The starting design was a nanobody modelled against a CopG family transcriptional regulator from Streptomyces. It lay across a target helix, with its CDR3 loop running alongside an extended stretch of the target chain. Every structure and binding outcome here was computed, and none was measured.

Target sequence: MGLFSRKPKTDGTTAVTISGEELSRAAHALNRGNQKPADDLVERAGRDEGLRRSIALRILGASIDQQ

Starting nanobody: EVQLVESGGGLVQAGGSLRLSCAASGFTFSIIAMDWYRQAPGKQRVVVASILSGGLALYSNSVKGRFTISRDNAKNTVYLQMNSLKPEDTAVYYCAAEELGEEITASPDYWGQGTQVTVSS

Predicted complex (target, then binder):
């Protein structure tokens, strides 16, 4: 038995699927000075600031990994 | 299973400093970020700082310049150095971890149980 349970996902309306390939392409574009693909991915979250942040973190992580 | 254990909370006077620690163990997934969140009484839990696996640190506007997140990979520990503390920093502080995956949600995947920080005037 774990001391911490995995947090349940937020309500079922706040999950977004973004493939590793989509993230990689957005990160690559960002590293070349083109923010458009990254902005497009973040917009999938609409007004959900938590989800927008979660997407942005993953793009930034991939961007750093590519450098 | 990932386990996150916070420590270092306590009572401190305004203007003071405090250092929180988050000991992490049981990594069986790729962790892309570790975060500090806080929840003030009657408020929603909000992110205050994040550190990415590559070392980039990110801060909320309310704590920029006062808080520093860092990581000691040898100890599997993430720290939050909190300087120039204000009464509005009073909250339960939570360590959180974000895993690599294609399904992305608004919240981190793993959470600690929290440590109380109280800043008196």

Numbering runs sequentially along each chain, without an antibody scheme. Binder Asp35, Tyr37, Val47, Ser50 and Glu98 surrounded target Arg53, while CDR2 leucines covered target Leu57, Leu60 and Ile64. In CDR3, Glu102 and Ile104 paired backbone to backbone with target Ile18 and Val16. This design was the first running best, and every replacement below was made in the binder.

## Mutant 1

This mutant had aspartate in place of Glu103, threonine in place of Ile104, leucine in place of Pro108 and arginine in place of Tyr110. Glu103 had rested on target Lys9 and Ala15, and Ile104 among target Ile18, Leu51, Ser54, Ile55 and Arg58. The other two were peripheral.

The binder bearing these replacements was predicted to underperform the running best by a wide margin. No reliable pose emerged, possibly because threonine brought a hydroxyl into a largely hydrophobic pocket.

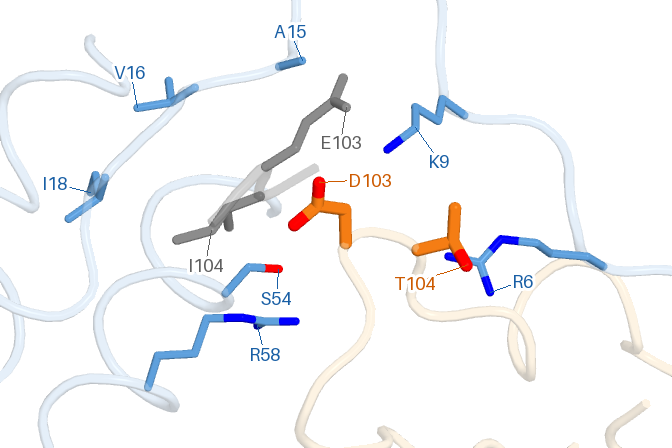
Binder Thr104 and Asp103 are overlaid on the earlier pose near target Ala15, Val16 and Ile18, with old side chains gray, new ones orange and target residues blue. The close-ups each come from a single predicted structure, whose polar contacts are dashed; the description keeps to bonds found in a majority of the models.

## Mutant 2

Threonine went in place of Ser50, alanine in place of Gly54, glutamine in place of Glu102 and leucine in place of Ile104. Ser50 had hydrogen-bonded to target Arg53, Gly54 had grazed target Ile64, and the other two had made the backbone pairing.

As I read the prediction, this was a large loss for binding. The binder's placement became uncertain. Each replacement was conservative, which suggested a close requirement for shape or charge at one or more sites.

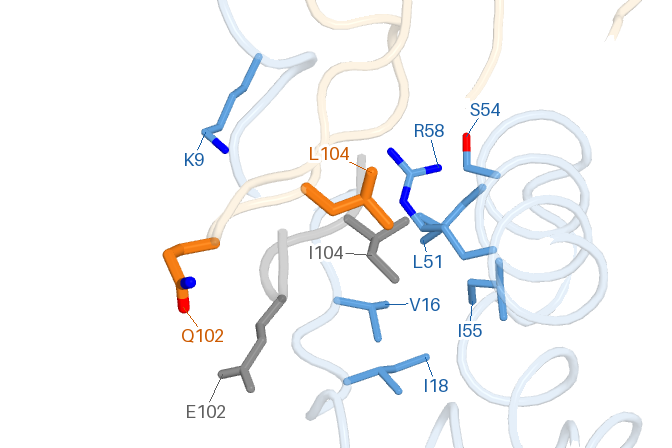
Binder Leu104 and Gln102 are overlaid on the earlier pose near target Val16, Ile18 and Ile55.

## Mutant 3

Here aspartate stood in place of Leu52, isoleucine in place of Leu58, tyrosine in place of Glu102 and leucine in place of Ile104. Both original leucines had met target Leu57 and Leu60, binder Leu58 only lightly. Both CDR3 residues had touched target Ile18.

The predicted affinity trailed far behind that of the running best, and the pose was unresolved. Burying a carboxylate against leucines is costly, making Asp52 one suspect.

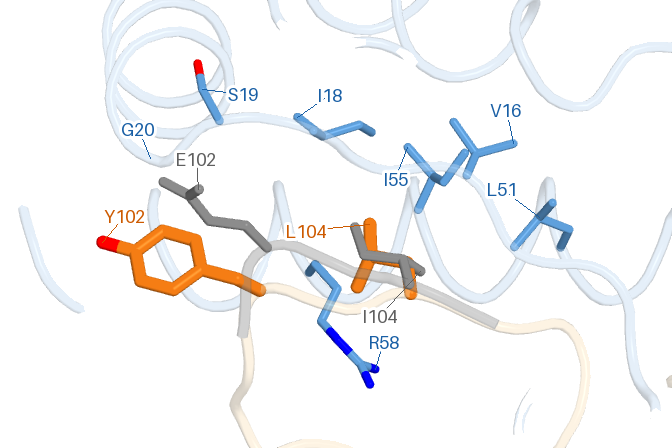
Binder Leu104 and Tyr102 appear with target Val16, Ile18 and Ser19.

## Mutant 4

The replacements were leucine in place of Ile32, arginine in place of Glu98, aspartate in place of Glu103 and glycine in place of Asp109. Glu98 had formed salt bridges with target Arg53 and Arg58. Ile32 and, faintly, Asp109 had also met that second arginine, while Glu103 lay on target Lys9 and Ala15.

The modelled hold on the target became much looser, with no dependable pose. The likeliest cause was the positive charge of binder Arg98 facing two target arginines.

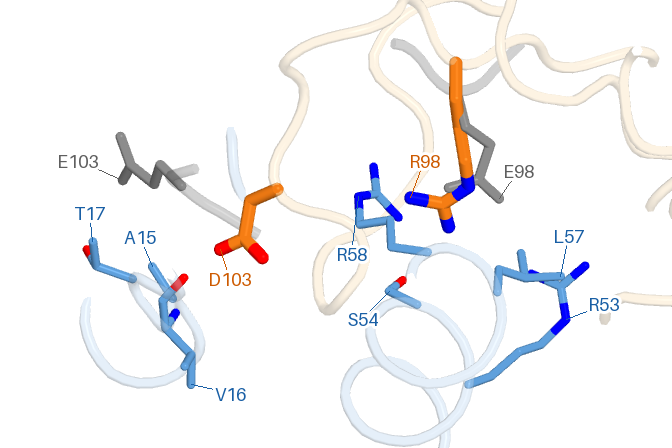
Binder Arg98 and Asp103 are overlaid on the earlier pose near target Ala15, Arg53 and Arg58.

## Mutant 5

This mutant carried asparagine in place of Leu52, aspartate in place of Glu98, arginine in place of Ser107 and asparagine in place of Tyr110. The first two had engaged the target helix's leucines and arginines, respectively. The others had brushed target Lys7 and Arg6.

The resulting binder greatly underperformed the running best in the prediction and could not be placed reliably. Aspartate kept the charge but may have lacked the reach, and Asn52 gave up hydrophobic surface.

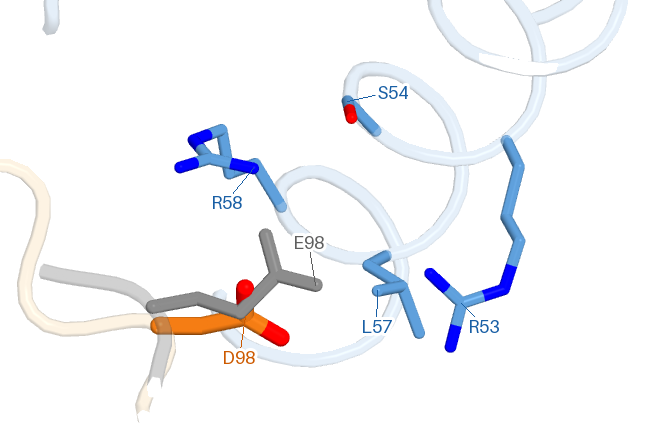
Binder Asp98 is overlaid on the earlier pose near target Arg53, Leu57 and Arg58.

## Mutant 6

Isoleucine went in place of Asp35, a salt-bridge partner of target Arg53, and tyrosine in place of Leu52, which had covered target Leu57 and Leu60.

To my eye, the pair was a large predicted loss for binding. Its contacts remained uncertain. Removing a countercharge from the enclosed target arginine probably hurt, although the tyrosine ring could also have crowded the helix.

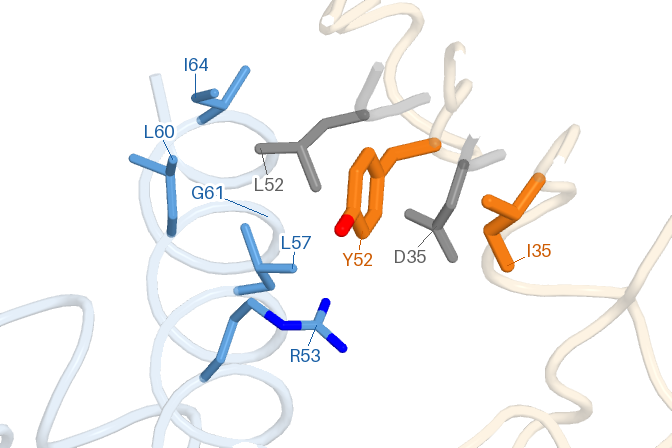
Binder Tyr52 and Ile35 appear with target Arg53, Leu57 and Leu60.

## Mutant 7

Glutamine stood in place of Ile32, glutamate in place of Asp35, phenylalanine in place of Leu52 and leucine in place of Gly54. The originals had lined the target helix from Arg53 to Ile64.

The computed affinity fell far short of the running best's, and no convincing pose was found. Every new side chain was larger, so this face may have been overfilled.

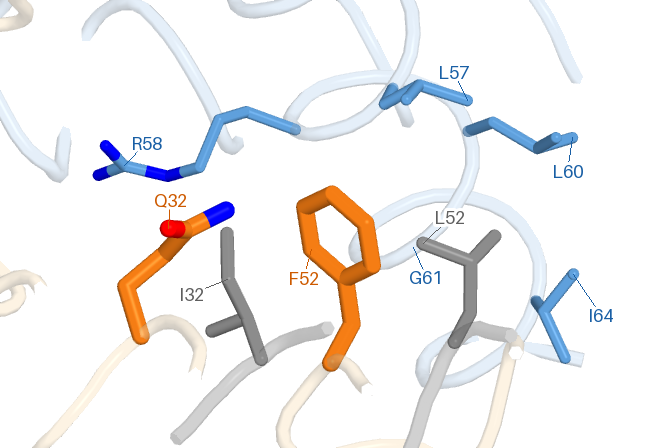
Binder Phe52 and Gln32 appear with target Leu57, Arg58 and Leu60.

## Mutant 8

This mutant had valine in place of Ile32, serine in place of Asp35, and histidine in place of both Glu102 and Ile104. The first two had met target Arg58 and Arg53, and the others target Ile18 and Val16.

The effect was a far looser predicted hold, without a settled pose. Serine could not supply a salt bridge, and a flat, polar histidine seemed a poor match for the pocket around binder position 104.

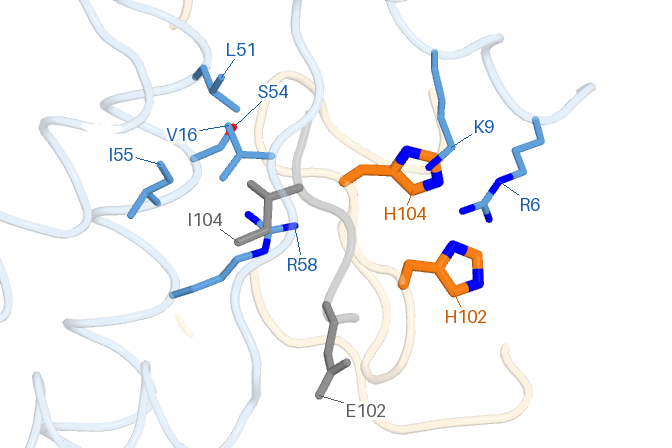
Binder His104 and His102 are overlaid on the earlier pose near target Val16, Leu51 and Ile55.

## Mutant 9

Alanine went in place of Glu103, which had leaned on target Lys9 and Ala15, and asparagine in place of Ser107, which had skimmed target Lys7.

The binder bearing both was predicted to perform about like the running best, and neither was kept. Ala103 just reached target Val16, while Asn107 brushed target Lys7, Thr13 and Ser54. Both original side chains apparently contributed little.

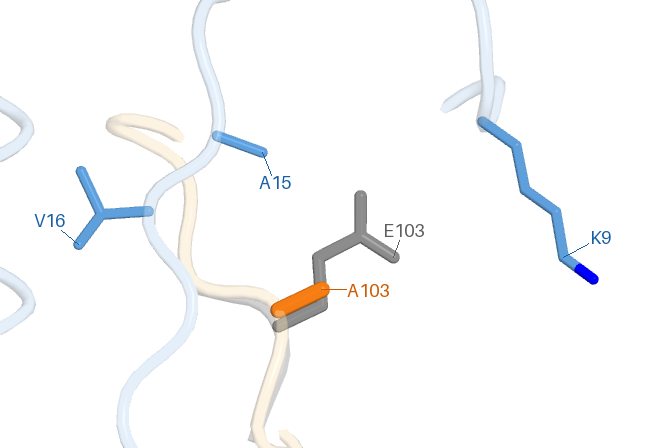
Binder Ala103 appears with target Lys9, Ala15 and Val16.

## Mutant 10

The replacements were aspartate in place of Glu102, which had run along target Ile18, Ser19 and Gly20, and glycine in place of Ala106, which had sat on target Gly50 and Leu51.

I read this as a plain loss for predicted binding. The pose was doubtful. The shorter acid may have missed the hydrogen bond to the backbone of target Gly20, while glycine removed a methyl group and probably made the loop floppier.

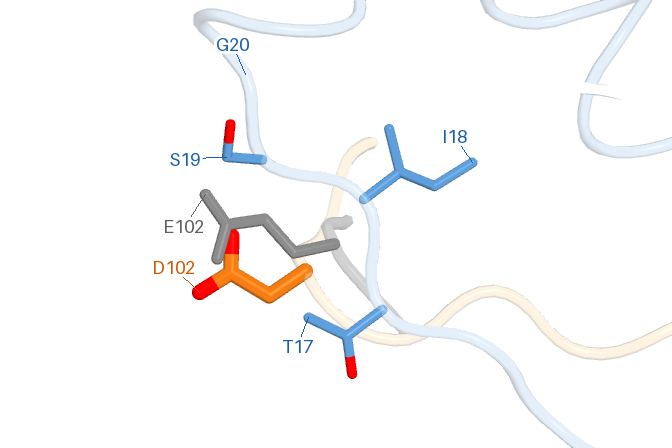
Binder Asp102 appears with target Ile18, Ser19 and Gly20.

## Mutant 11

Threonine stood in place of Ala57, leucine in place of Glu99, glycine in place of Ala106 and aspartate in place of Ser107. The backbone of Glu99 had hydrogen-bonded to target Arg58, and Ala106 had touched target Gly50 and Leu51. The others had made little or no contact.

The expected affinity lagged far behind that of the running best, with no trustworthy pose. Gly106 was again a suspect, though it had never been tested alone.

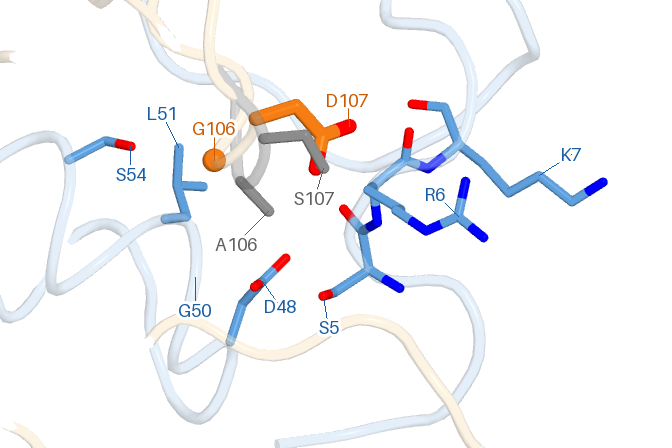
Binder Gly106 and Asp107 appear with target Lys7, Asp48, Gly50 and Leu51.

## Mutant 12

Valine went in place of Leu52, the neighbour of target Leu57 and Leu60, and serine in place of Gly54, at the edge of target Ile64.

The modelled hold became looser and the placement unclear. Valine may have been too short to cover the target leucines, or the CDR2 turn may have needed glycine's flexibility.

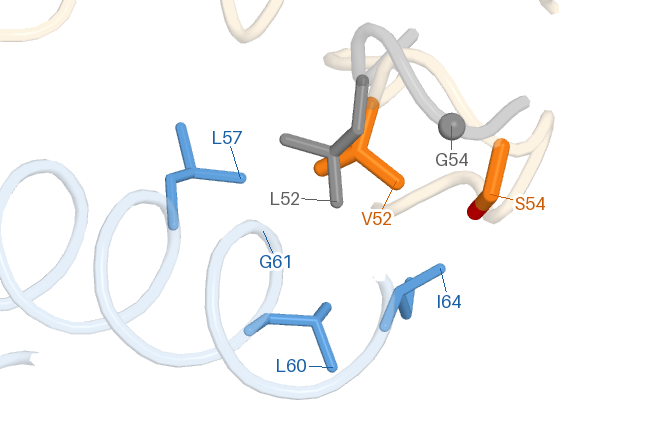
Binder Val52 and Ser54 appear with target Leu57, Leu60 and Ile64.

## Mutant 13

This mutant carried phenylalanine in place of both Ile104 and Thr105, serine in place of Ala106 and tyrosine in place of Asp109. The first three had lain between target Ala15 and Val16 and the helix, while Asp109 was marginal.

The binder was predicted to underperform the running best severely, and its pose could not be established. A rigid ring at position 104 may not have fitted the space that isoleucine had occupied.

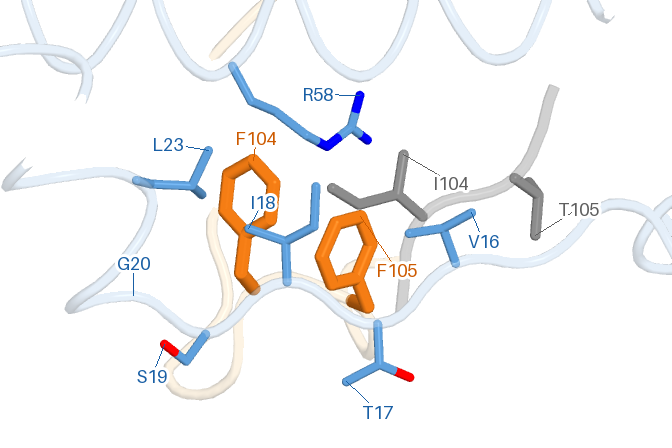
Binder Phe104 and Phe105 are overlaid on the earlier pose near target Val16, Ile18 and Arg58.

## Mutant 14

Isoleucine went in place of both Leu52 and Ala106. The former had contacted target Leu57 and Leu60, and the latter target Gly50 and Leu51.

As I saw it, this was a heavy loss for computed binding. No clear pose remained. Both sites stayed hydrophobic, so branching close to the backbone, or added bulk at 106, seemed the likelier problem.

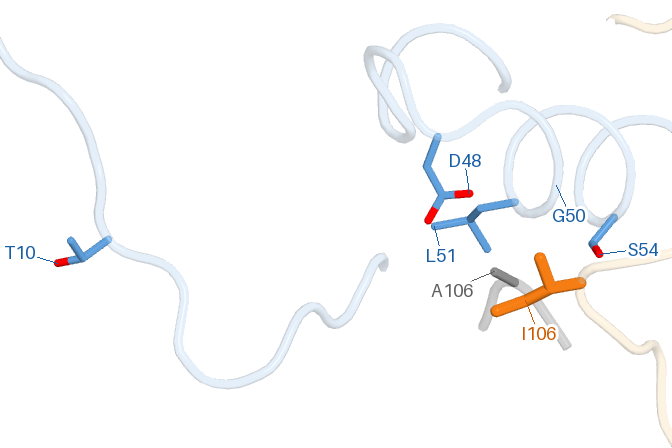
Binder Ile106 appears with target Asp48, Gly50 and Leu51.

## Mutant 15

Leucine stood in place of Ile32, tryptophan in place of Leu100, isoleucine in place of Glu103 and proline in place of Ala106. Leu100 had made no consistent contact. Ile32 had touched target Arg58, Glu103 target Lys9 and Ala15, and Ala106 target Gly50 and Leu51.

The predicted affinity far exceeded that of the running best, and all four replacements were carried forward.

Trp100 now lay against target Leu23, Arg58, Gly61 and Ala62. Pro106 kept alanine's contacts and added target Thr14 and Asp48. Binder Leu32 and Ala33 both gained target Leu57. Ile103 made only glancing contacts, and binder Thr105 came away from target Ala15.

A broad indole can cover the surface left open by small helix residues and lie along an arginine, so tryptophan plausibly added an anchor. Proline may have stiffened the loop while fitting where isoleucine might not. Because the replacements arrived together, none could be credited alone.

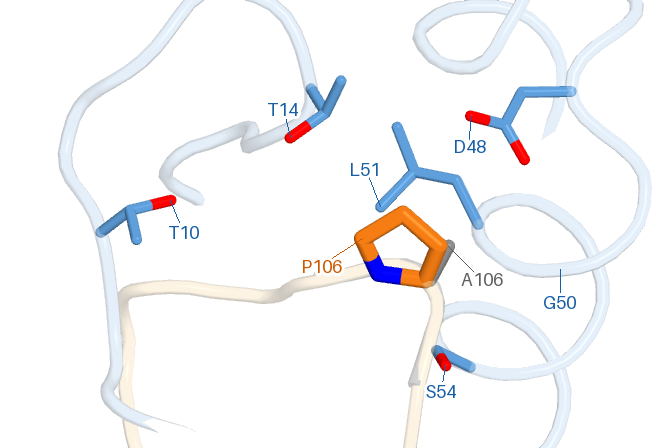
Binder Pro106 appears with target Thr14, Asp48, Gly50 and Leu51.

## Mutant 16

Leucine went in place of Glu99 and arginine in place of Thr105. The old residues had made backbone hydrogen bonds to target Arg58 and Ser54, respectively.

The predicted hold became tighter, and this mutant became the running best. Both backbone bonds persisted, but binder Glu98 lost its salt bridge to target Arg58, and Pro106 lost contact with target Asp48. The contacts did not explain the gain. Leu99 had also appeared in mutant 11, a reminder that a losing combination does not condemn each member.

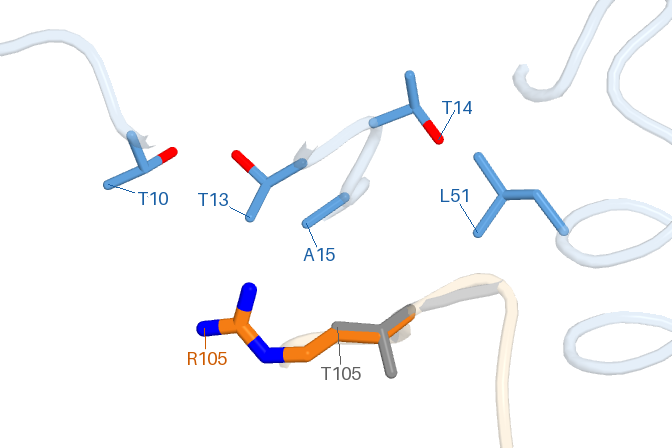
Binder Arg105 appears with target Thr13, Thr14 and Ala15.

## Mutant 17

This mutant had glutamate in place of Leu32, aspartate in place of Ser50, histidine in place of Leu52 and asparagine in place of Glu102. The two leucines had shared target Leu57, while Ser50 and Glu102 had hydrogen-bonded to target Arg53 and Gly20, respectively.

The binder bearing these was predicted to underperform the running best by far, and was set aside. With no secure pose to inspect, I suspected the polar groups facing the target's leucines.

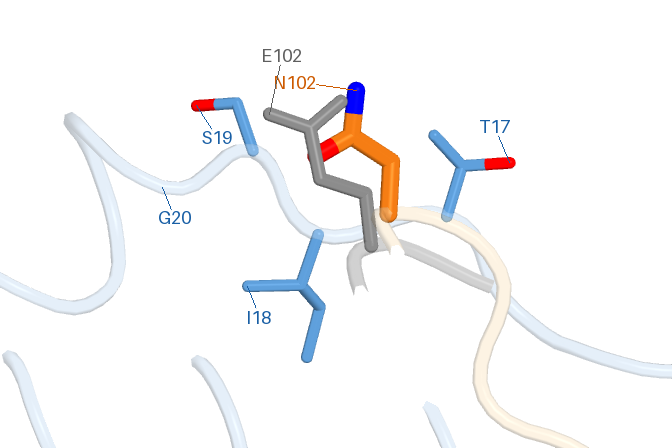
Binder Asn102 appears with target Ile18, Ser19 and Gly20.

## The design that remained

Mutant 16 was the overall best, with predicted binding far better than the starting design's. It carried the new residues Leu32, Leu99, Trp100, Ile103, Arg105 and Pro106, and its interface was modelled with confidence.

Final nanobody: EVQLVESGGGLVQAGGSLRLSCAASGFTFSILAMDWYRQAPGKQRVVVASILSGGLALYSNSVKGRFTISRDNAKNTVYLQMNSLKPEDTAVYYCAAELWGEIIRPSPDYWGQGTQVTVSS

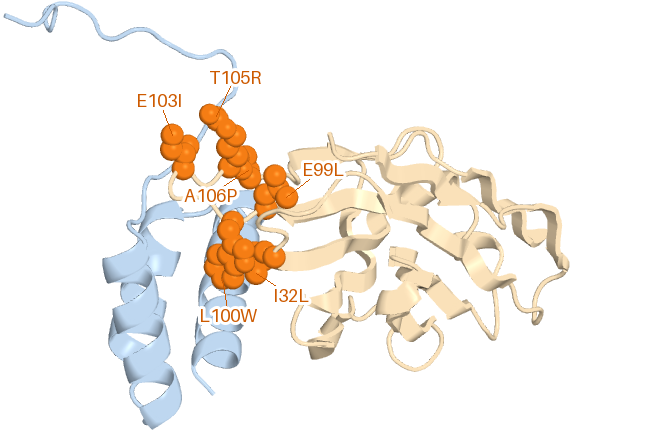
The whole final complex shows the target in pale blue, the binder in pale orange and the side chains that differ from the start as orange spheres.

Along the target helix, the predictions favored binder acids at 35 and 98 and hydroxyls at 37 and 50 around target Arg53, with leucines at 32, 52, 56 and 58 over target Leu57, Leu60 and Ile64. In CDR3 they favored Glu102 and Ile104 paired with the target backbone, and a combination that included a large aromatic at 100 and proline at 106. Binder positions 99, 103, 105 and 107, which made mainly backbone or light contacts, had room for different side chains.

The predictions argued against removing or reversing the charges around target Arg53, putting polar groups on the hydrophobic stripe, and using glycine at binder position 106. Every mutant that altered binder Asp35, Ser50, Leu52, Glu98, Glu102 or Ile104 fared worse, even with conservative replacements, although none was changed alone. Predicted binding improved when that core was preserved and packing was added beside it.